# An antibody against the helices and strand of P-II

A leucine near the start of a helix sits where the two antibody chains meet, touched by both VH and VL. It belongs to the target, nitrogen regulatory protein P-II from Pseudorhizobium, and the binder is an antibody Fv. Every structure and binding effect here comes from computation, not experiment.

Target sequence: MPPQALTRIMIMKKIEAVLPAFRIHEVAEVLRSAGIDDINMFDVTEFSCDGKHHRLAGAECCVDYRTAVRLEVVCEPLLIEAVKDVMAEALGCGQRNDEMLRISTLVRVVEI

Starting design: VH: DVQLQESGPSLVKPSQTLSLTCSVTGDPVTNEIWSWIRKFPGNRLEYMGYVFSERISSYNPSLKSRISITRDTSKNQYYLDLNSVTTEDTATYYCANFYGTYWGQGTLVTVSA VL: DIVLTQSPATLSVTPGNSVSLSCRASQSVYSELHWYQQKSHESPRLLIKYADELESGIPSRFSGSGSGTDFTLSINSVETEDFGMYFCQQTGGDHATFGGGTKLEIK

Here is the predicted structure of the unmutated complex.
């Protein structure tokens, strides 16, 4: 009888921010200088409603959209607070991290 | 070949600051995340915290008001400062990388009047 | 804090026999559970990472299992060099914690 595969659940943390494209090099440099080398970047369309002069599909909407980049860092759970602090520093905001950063738990099932 | 060595006083008086140095050889201090762990009499281990970069560290909540962990890239060292010590801080102090694959030999620090 | 409870506190064994050491977490740590050995006057040595991954250079008589809250370190055919303290550590929470340890001693 072959040994049964053991299912283990490994977790990681993902922290992400969406920022204007012109800031990517600056932010990536701060992250890299702090030792964060595995950075994923995705082109996105940022969608928001700001209460101003916008229309979408003929309906009244305070919609603003612009091209942006979603920057993602994946790390082990123990590192998330340090990575969060580095990202807040790189973004240069004096606001709370939860207003500009998204943190999620990635769950991966690994057969062994 | 990575090696870690703790240095600092073996005796500290209550209310003083305990300051320890970990000297890292065989790897730039910027290549890893570095930790301090201590072992109390009675074989209890406590994870004290780590240094992530020159500006960012993370600490055990029970120590947060009195601990500092920092690094110095020019000397290839990182440090533990523990303020306002009491006899309950008597322990063997270890430096180690974040993943626990490299450890120093440990240094016994006794807090006694 | 996530509390890790190790049992038994002391385990006496005759060399050549096999043993299992238990570590129970107060809440799920998924597979973020690691095992260390510490012999007298030595630094801790990582044995098993992520519940069941054998660290490079560790003899294959050591193995780990479990996930969530219940974890086991197994030593098949204990050798005299294996006596000492064994600690579990979790890294699944906001802050790492260690178990209280199991002393493995000769019977």
């Amino acid at each position: 009888m072959p040994p049964q595969a053991l299912t283990r659940i490994m977790i990681m943390k993902k922290i992400e921010a969406v920022l204007p494209a012109f800031r990517i090099h600056e932010v990536a440099e701060v992250l890299r200088s702090a030792g964060i080398d595995d950075i994923n970047m995705f082109d996105v369309t940022e969608f928001s409603c700001d209460g101003k002069h916008h229309r979408l599909a003929g309906a009244e909407c305070c919609v603003d959209y612009r091209t942006a980049v979603r920057l993602e860092v994946v790390c082990e759970p123990l590192l998330i607070e340090a990575v969060k602090d580095v990202m807040a520093e790189a973004l240069g905001c004096g606001q709370r991290n939860d207003e500009m950063l998204r943190i999620s738990t990635l769950v991966r099932v690994v057969e062994i | 070949d990575v090696q870690l060595q703790e240095s600092g006083p073996s005796l500290v008086k209550p209310s003083q600051t305990l300051s320890l140095t970990c000297s890292v050889t065989g790897d730039p201090v910027t290549n890893e995340i570095w930790s301090w762990i201590r072992k109390f009499p009675g074989n209890r281990l406590e994870y004290m915290g780590y240094v992530f970069s020159e500006r960012i560290s993370s600490y055990n909540p029970s120590l947060k008001s009195r601990i500092s962990i920092t690094r110095d890239t020019s000397k290839n060292q990182y440090y533990l400062d523990l303020n306002s010590v009491t006899t309950e801080d008597t322990a063997t102090y270890y430096c180690a990388n974040f993943y626990g694959t490299y450890w120093g030999q440990g240094t016994l620090v006794t807090v006694s009047a | 804090d996530i509390v890790l409870t190790q049992s038994p506190a002391t385990l006496s064994v005759t060399p050549g026999n096999s043993v299992s050491l238990s570590c129970r977490a107060s809440q799920s740590v998924y597979s973020e559970l690691h095992w260390y050995q510490q012999k007298s006057h030595e630094s801790p040595r990582l044995l098993i990472k992520y519940a069941d991954e054998l660290e490079s250079g560790i003899p294959s008589r050591f193995s780990g299992s479990g996930s969530g809250t219940d974890f086991t370190l197994s030593i098949n055919s204990v050798e005299t060099e294996d006596f000492g303290m064994y600690f579990c550590q979790q890294t699944g929470g906001d802050h790492a914690t260690f178990g209280g340890g199991t002393k493995l001693e000769i019977k």

Numbering is sequential along each chain. Antibody residues are marked VH or VL, and unmarked residues are the target's. That central leucine is Leu78. VH mostly covers the helical surface beyond it, while VL reaches the strand from Arg8 to Met12. Each mutant is made from, and compared with, the working design, the best so far.

## Around Leu78 and the strand

What happens with VH Phe98 to Trp plus VL Tyr30 to Asn? The phenylalanine rests on Leu78 and Leu79, and the tyrosine on Ile9 and Ile11.

Result: The pair is predicted to weaken binding. No reliable pose emerges, so new contacts are unknown. A larger ring may crowd the leucines, or asparagine may cover the isoleucines poorly.

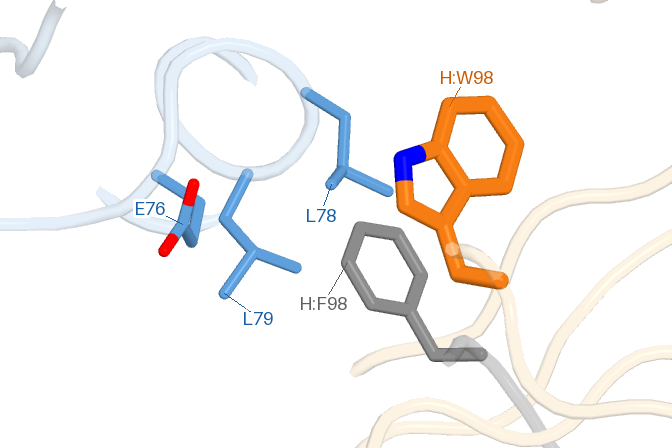
VH Phe98 to Trp near Glu76, Leu78 and Leu79, with the old side chain gray, the new one orange and target residues blue. Each close-up shows one of several predicted models, with close polar atoms joined by dashes; a bond that most other predictions lack is treated as absent in the text.

How about VL Asp52 to Asn with VL Ala96 to Ile? The aspartate forms a salt bridge with Arg8, and the alanine lies against Leu78.

Result: Predicted affinity decreases, and the binding mode becomes uncertain. Losing the charge opposite Arg8 and adding bulk beside Leu78 are both plausible causes.

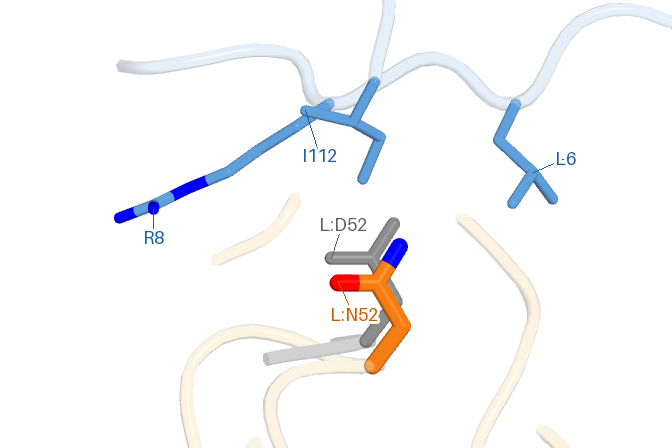
VL Asp52 to Asn, with Leu6, Arg8 and Ile112.

What does VH Phe98 to Tyr do alone? It adds a hydroxyl to the ring that touches Leu78 and Leu79.

Result: The mutation is computed to be unfavorable, with no dependable pose. Tyrosine and tryptophan are both larger and more polar than phenylalanine, which may suit this greasy spot poorly.

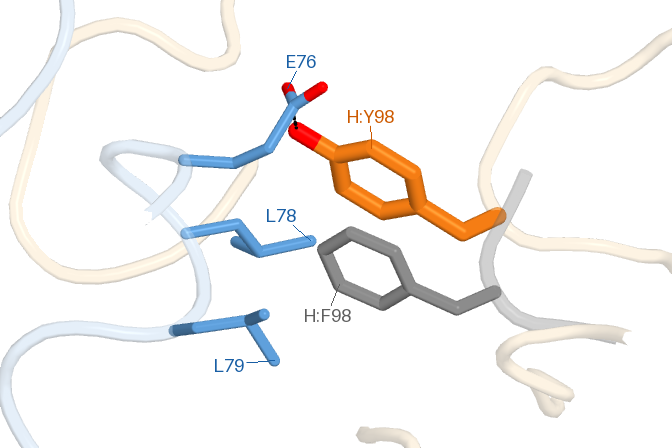
VH Phe98 to Tyr beside Glu76, Leu78 and Leu79.

What about VL Gly93 to Ser? This CDR-L3 glycine only grazes Pro77 and Leu78.

Result: Serine is predicted to improve binding and joins the working design. It too only grazes those residues. Elsewhere, VH Tyr50 gains packing against Leu78 and VL Tyr50 loses it against Met10. The contacts offer no clear explanation, though serine may steady the flexible loop.

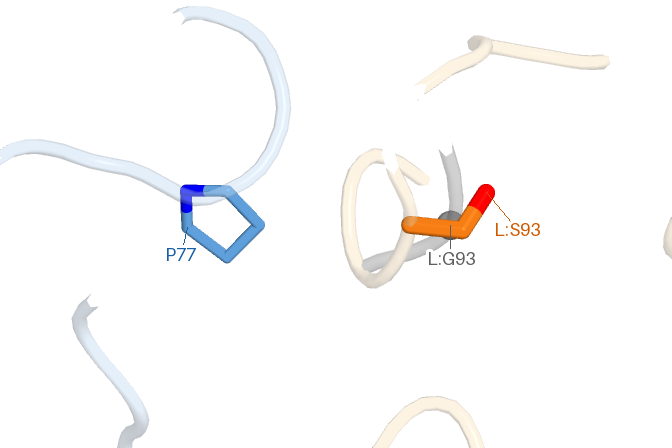
VL Gly93 to Ser next to Pro77.

## CDR-L1 along the strand

How does VL Ser31 to Gly fare? The serine leans on Arg8 and hydrogen-bonds to the Ile9 backbone through both its side chain and its own backbone.

Result: Predicted affinity is essentially unchanged, and serine stays. Glycine keeps only the backbone bond, while VL Glu32 gains a hydrogen bond to the Ile11 backbone. The hydroxyl seems dispensable.

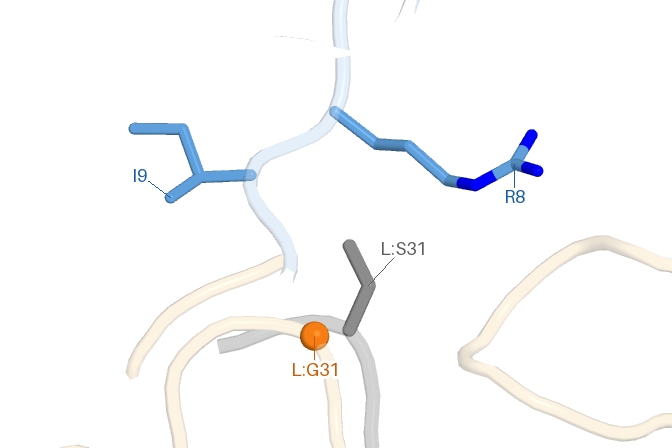
VL Ser31 to Gly, with Arg8 and Ile9.

And VL Ser31 to Asp, which puts a negative charge where serine meets Arg8 and Ile9?

Result: The mutation is computed to be about neutral and is not kept. Aspartate forms a salt bridge with Arg8 and touches Ile9 and Met10, but the hydrogen bonds to Ile9 disappear. Gains and losses may cancel.

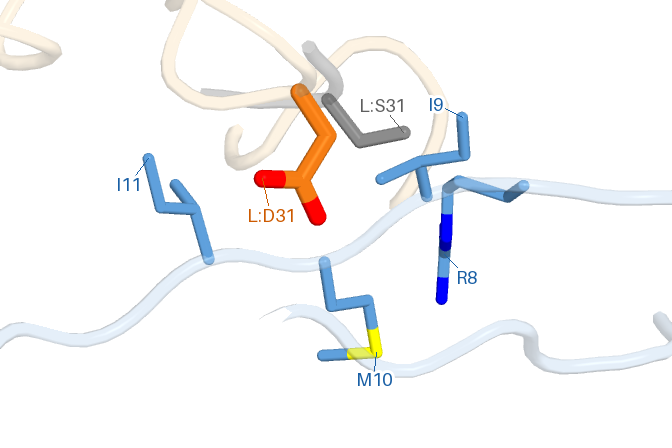
VL Ser31 to Asp beside Arg8, Ile9, Met10 and Ile11.

What does VL Ser31 to Asn do, setting an uncharged amide beside the same Arg8 and Ile9?

Result: Predicted binding holds level, so the working design stands. Asparagine keeps the backbone bond to Ile9 and touches Met10 instead of Arg8, apparently an even trade.

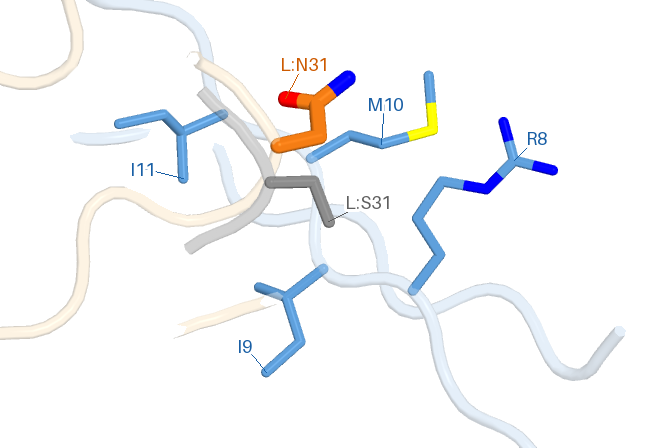
VL Ser31 to Asn beside Arg8, Ile9, Met10 and Ile11.

What if those polar serine contacts give way to a hydrophobic side chain, with VL Ser31 to Leu?

Result: Little change in binding is predicted, and serine remains. Leucine lies against Arg8, Ile9 and Met10 and preserves the backbone bond. With such different residues faring alike, this side chain probably contributes little.

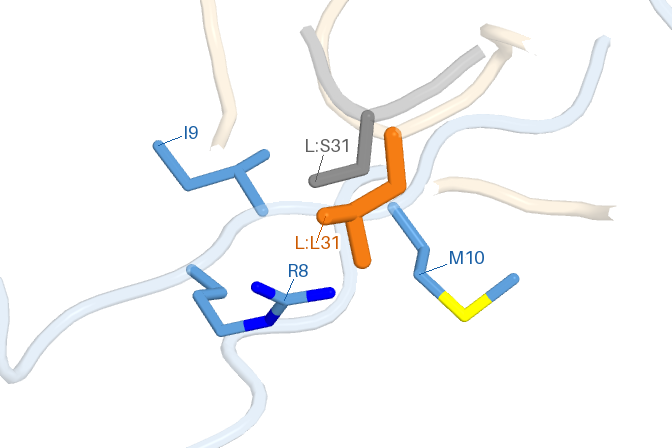
VL Ser31 to Leu, with Arg8, Ile9 and Met10.

One position over, what does VL Tyr30 to Asp do? The ring covers Ile9 and Ile11.

Result: This mutation is predicted to impair binding, and the antibody cannot be placed with confidence. Like the earlier asparagine, aspartate is short and polar, likely a poor substitute for an aromatic face against isoleucines.

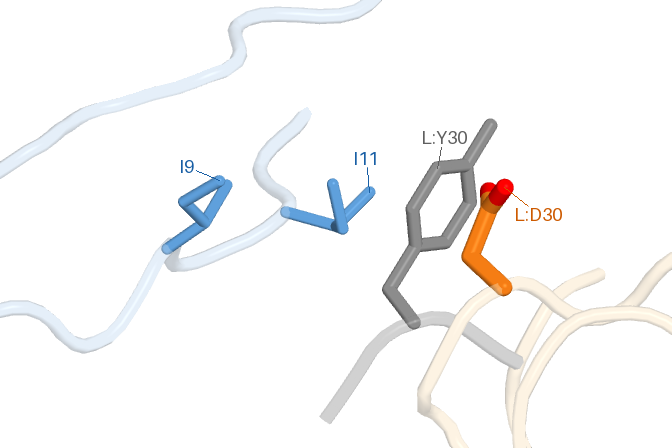
VL Tyr30 to Asp near Ile9 and Ile11.

## VL between the strand and Leu78

What comes of pairing VL Ser31 to Asn with VL Ala96 to Met? The serine touches Arg8 and Ile9, and the alanine touches Leu78.

Result: Predicted affinity decreases sharply, leaving no trustworthy pose. Because the asparagine alone is neutral, suspicion falls on methionine. Together with the isoleucine mutant, this suggests little room beside Leu78, although neither residue is tested alone.

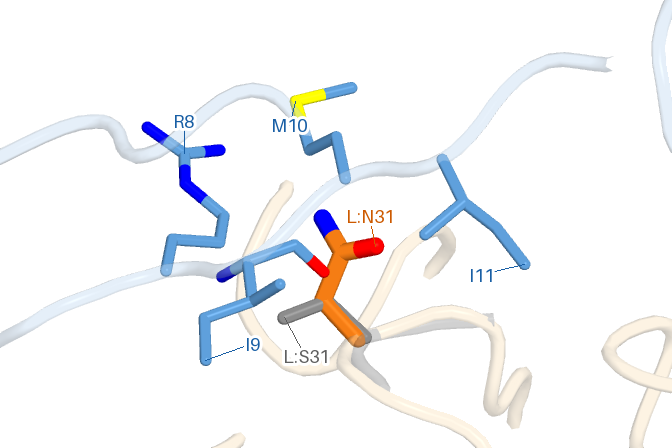
VL Ser31 to Asn, laid onto the earlier design's pose, with Arg8, Ile9, Met10 and Ile11.

What about VL Thr91 to Val? The threonine sits against Leu78, and valine replaces its hydroxyl with a methyl.

Result: The computed effect is negligible, and threonine stays. Valine only brushes Pro77 and Leu78, while VL Glu32 bonds to the Ile11 backbone and VL Tyr50 regains Met10. The hydroxyl appears unimportant here.

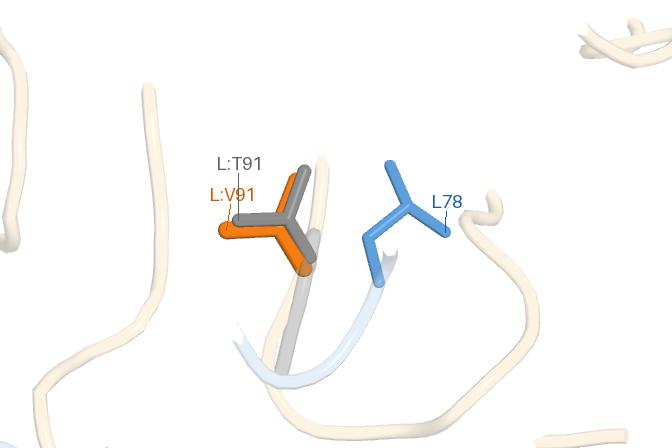
VL Thr91 to Val next to Leu78.

How does VL Glu32 to Tyr turn out? The glutamate touches Ile11 and lies close to the likewise negative Glu76.

Result: Tyrosine is predicted to strengthen binding and is carried forward. It lies against Ile11, Glu76 and Pro77 and hydrogen-bonds to the Ile11 backbone. VL Tyr50 now packs against Glu76, and VL Ser93 makes a backbone hydrogen bond with Leu78, though VL Tyr30 and VL Ser31 lose their hold on Ile9. Removing charge repulsion while filling the space between strand and helix probably outweighs that loss.

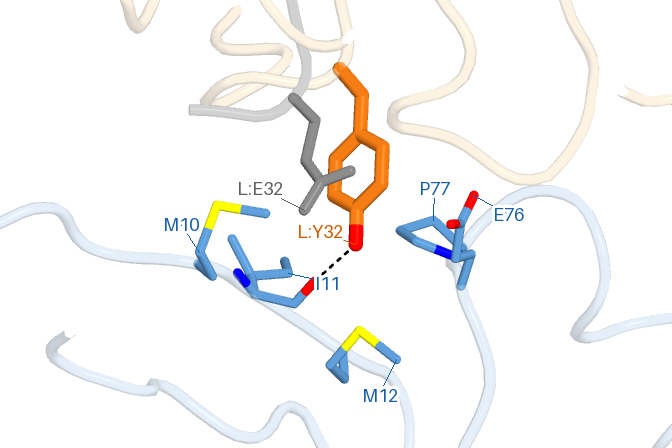
VL Glu32 to Tyr among Met10, Ile11, Met12, Glu76 and Pro77.

What follows from VL Thr91 to Ser plus VL Gly92 to Ile? The threonine contacts Leu78, and the glycine just reaches Pro77.

Result: The pair is computed to be strongly unfavorable. Isoleucine meets Ile11 and Pro77, but serine hardly touches Leu78. VL Tyr32 and VL Tyr50 lose their packing against Glu76, and the VL Ser93 backbone bond breaks. The bulky isoleucine may displace its neighbors, but the serine could share the blame.

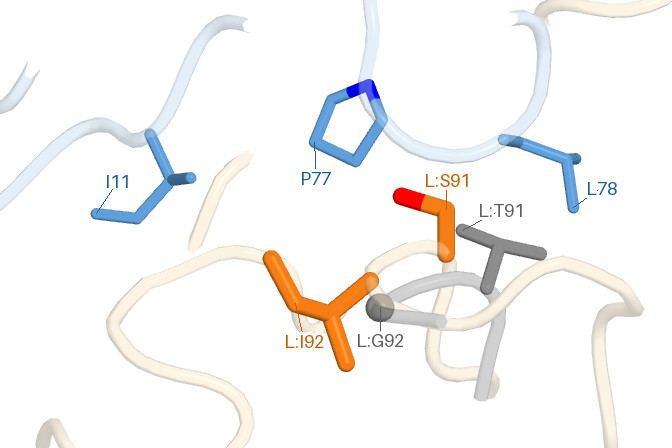
VL Thr91 to Ser and VL Gly92 to Ile, with Ile11, Pro77 and Leu78.

## Along the Leu78 helix

What do VH Ile56 to Val and VH Ser58 to Arg do together? The isoleucine covers Ala82, Asp85 and Val86, while the serine scarcely reaches Glu81.

Result: Predicted affinity increases, and both mutations enter the working design. Valine keeps the same partners. Arginine lies along Glu81 and Ala82 and forms a salt bridge with Asp85. Nearby, VH Phe52 gains Leu31, and VH Ile33 takes over Ala34 from VH Ser53. A positive charge should suit this acidic helix face, but neither mutation is tested separately.

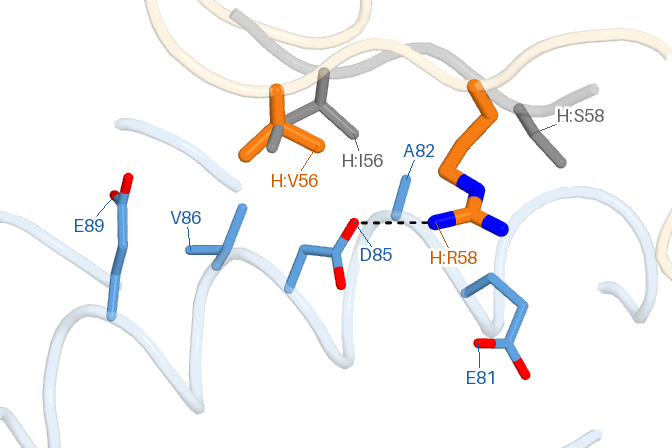
VH Ile56 to Val and VH Ser58 to Arg, with Glu81, Ala82, Asp85, Val86 and Glu89.

Back at the start of the helix, what does VL Gly92 to Ala do? The glycine makes only glancing contact with Pro77.

Result: Predicted binding stays about the same, so glycine remains. Alanine's contact is equally faint. A methyl seems to fit without adding anything useful.

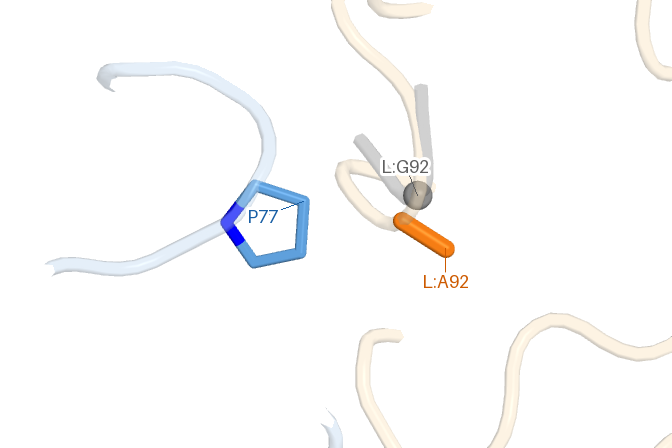
VL Gly92 to Ala next to Pro77.

## What this target wants

The best design combines VL Gly93 to Ser, VL Glu32 to Tyr, VH Ile56 to Val and VH Ser58 to Arg. It is predicted to bind far better than the start, with moderate confidence in the modelled interface.

Final design: VH: DVQLQESGPSLVKPSQTLSLTCSVTGDPVTNEIWSWIRKFPGNRLEYMGYVFSERVSRYNPSLKSRISITRDTSKNQYYLDLNSVTTEDTATYYCANFYGTYWGQGTLVTVSA VL: DIVLTQSPATLSVTPGNSVSLSCRASQSVYSYLHWYQQKSHESPRLLIKYADELESGIPSRFSGSGSGTDFTLSINSVETEDFGMYFCQQTGSDHATFGGGTKLEIK

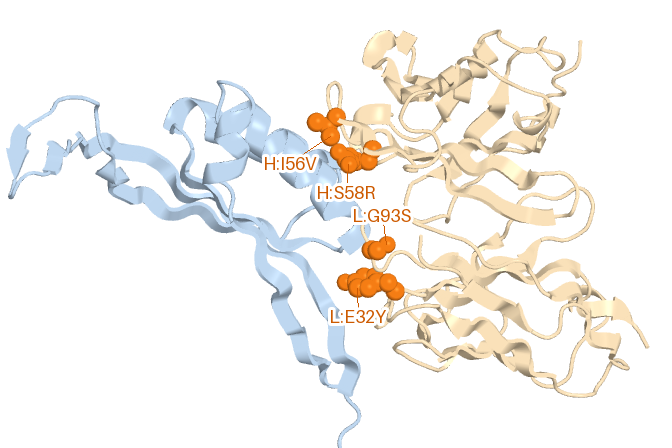
The final complex, with the target pale blue, the binder pale orange and changed side chains as orange spheres.

At the center, the predictions favor a snug fit around Leu78 and Leu79: phenylalanine at VH 98, alanine at VL 96, threonine or valine at VL 91, glycine or alanine at VL 92, and serine at VL 93. VH Tyr50 and VH Phe52, never varied, cover the adjoining hydrophobic helix surface.

Along the strand, they favor tyrosines at VL 30 and VL 32 against Ile11, while VL 31 accepts varied side chains. At the edges, the best model pairs opposite charges: VL Asp52 and VL Glu53 with Arg8, VH Arg55 with Glu89, and VH Arg58 with Asp85, alongside the hydrophobic VH Val56.

The predictions argue against a negative charge at VL 32 near Glu76, a short polar residue at VL 30 and a larger, more polar ring at VH 98. On the weaker evidence of paired mutations, they also discourage bulk at VL 92 or VL 96.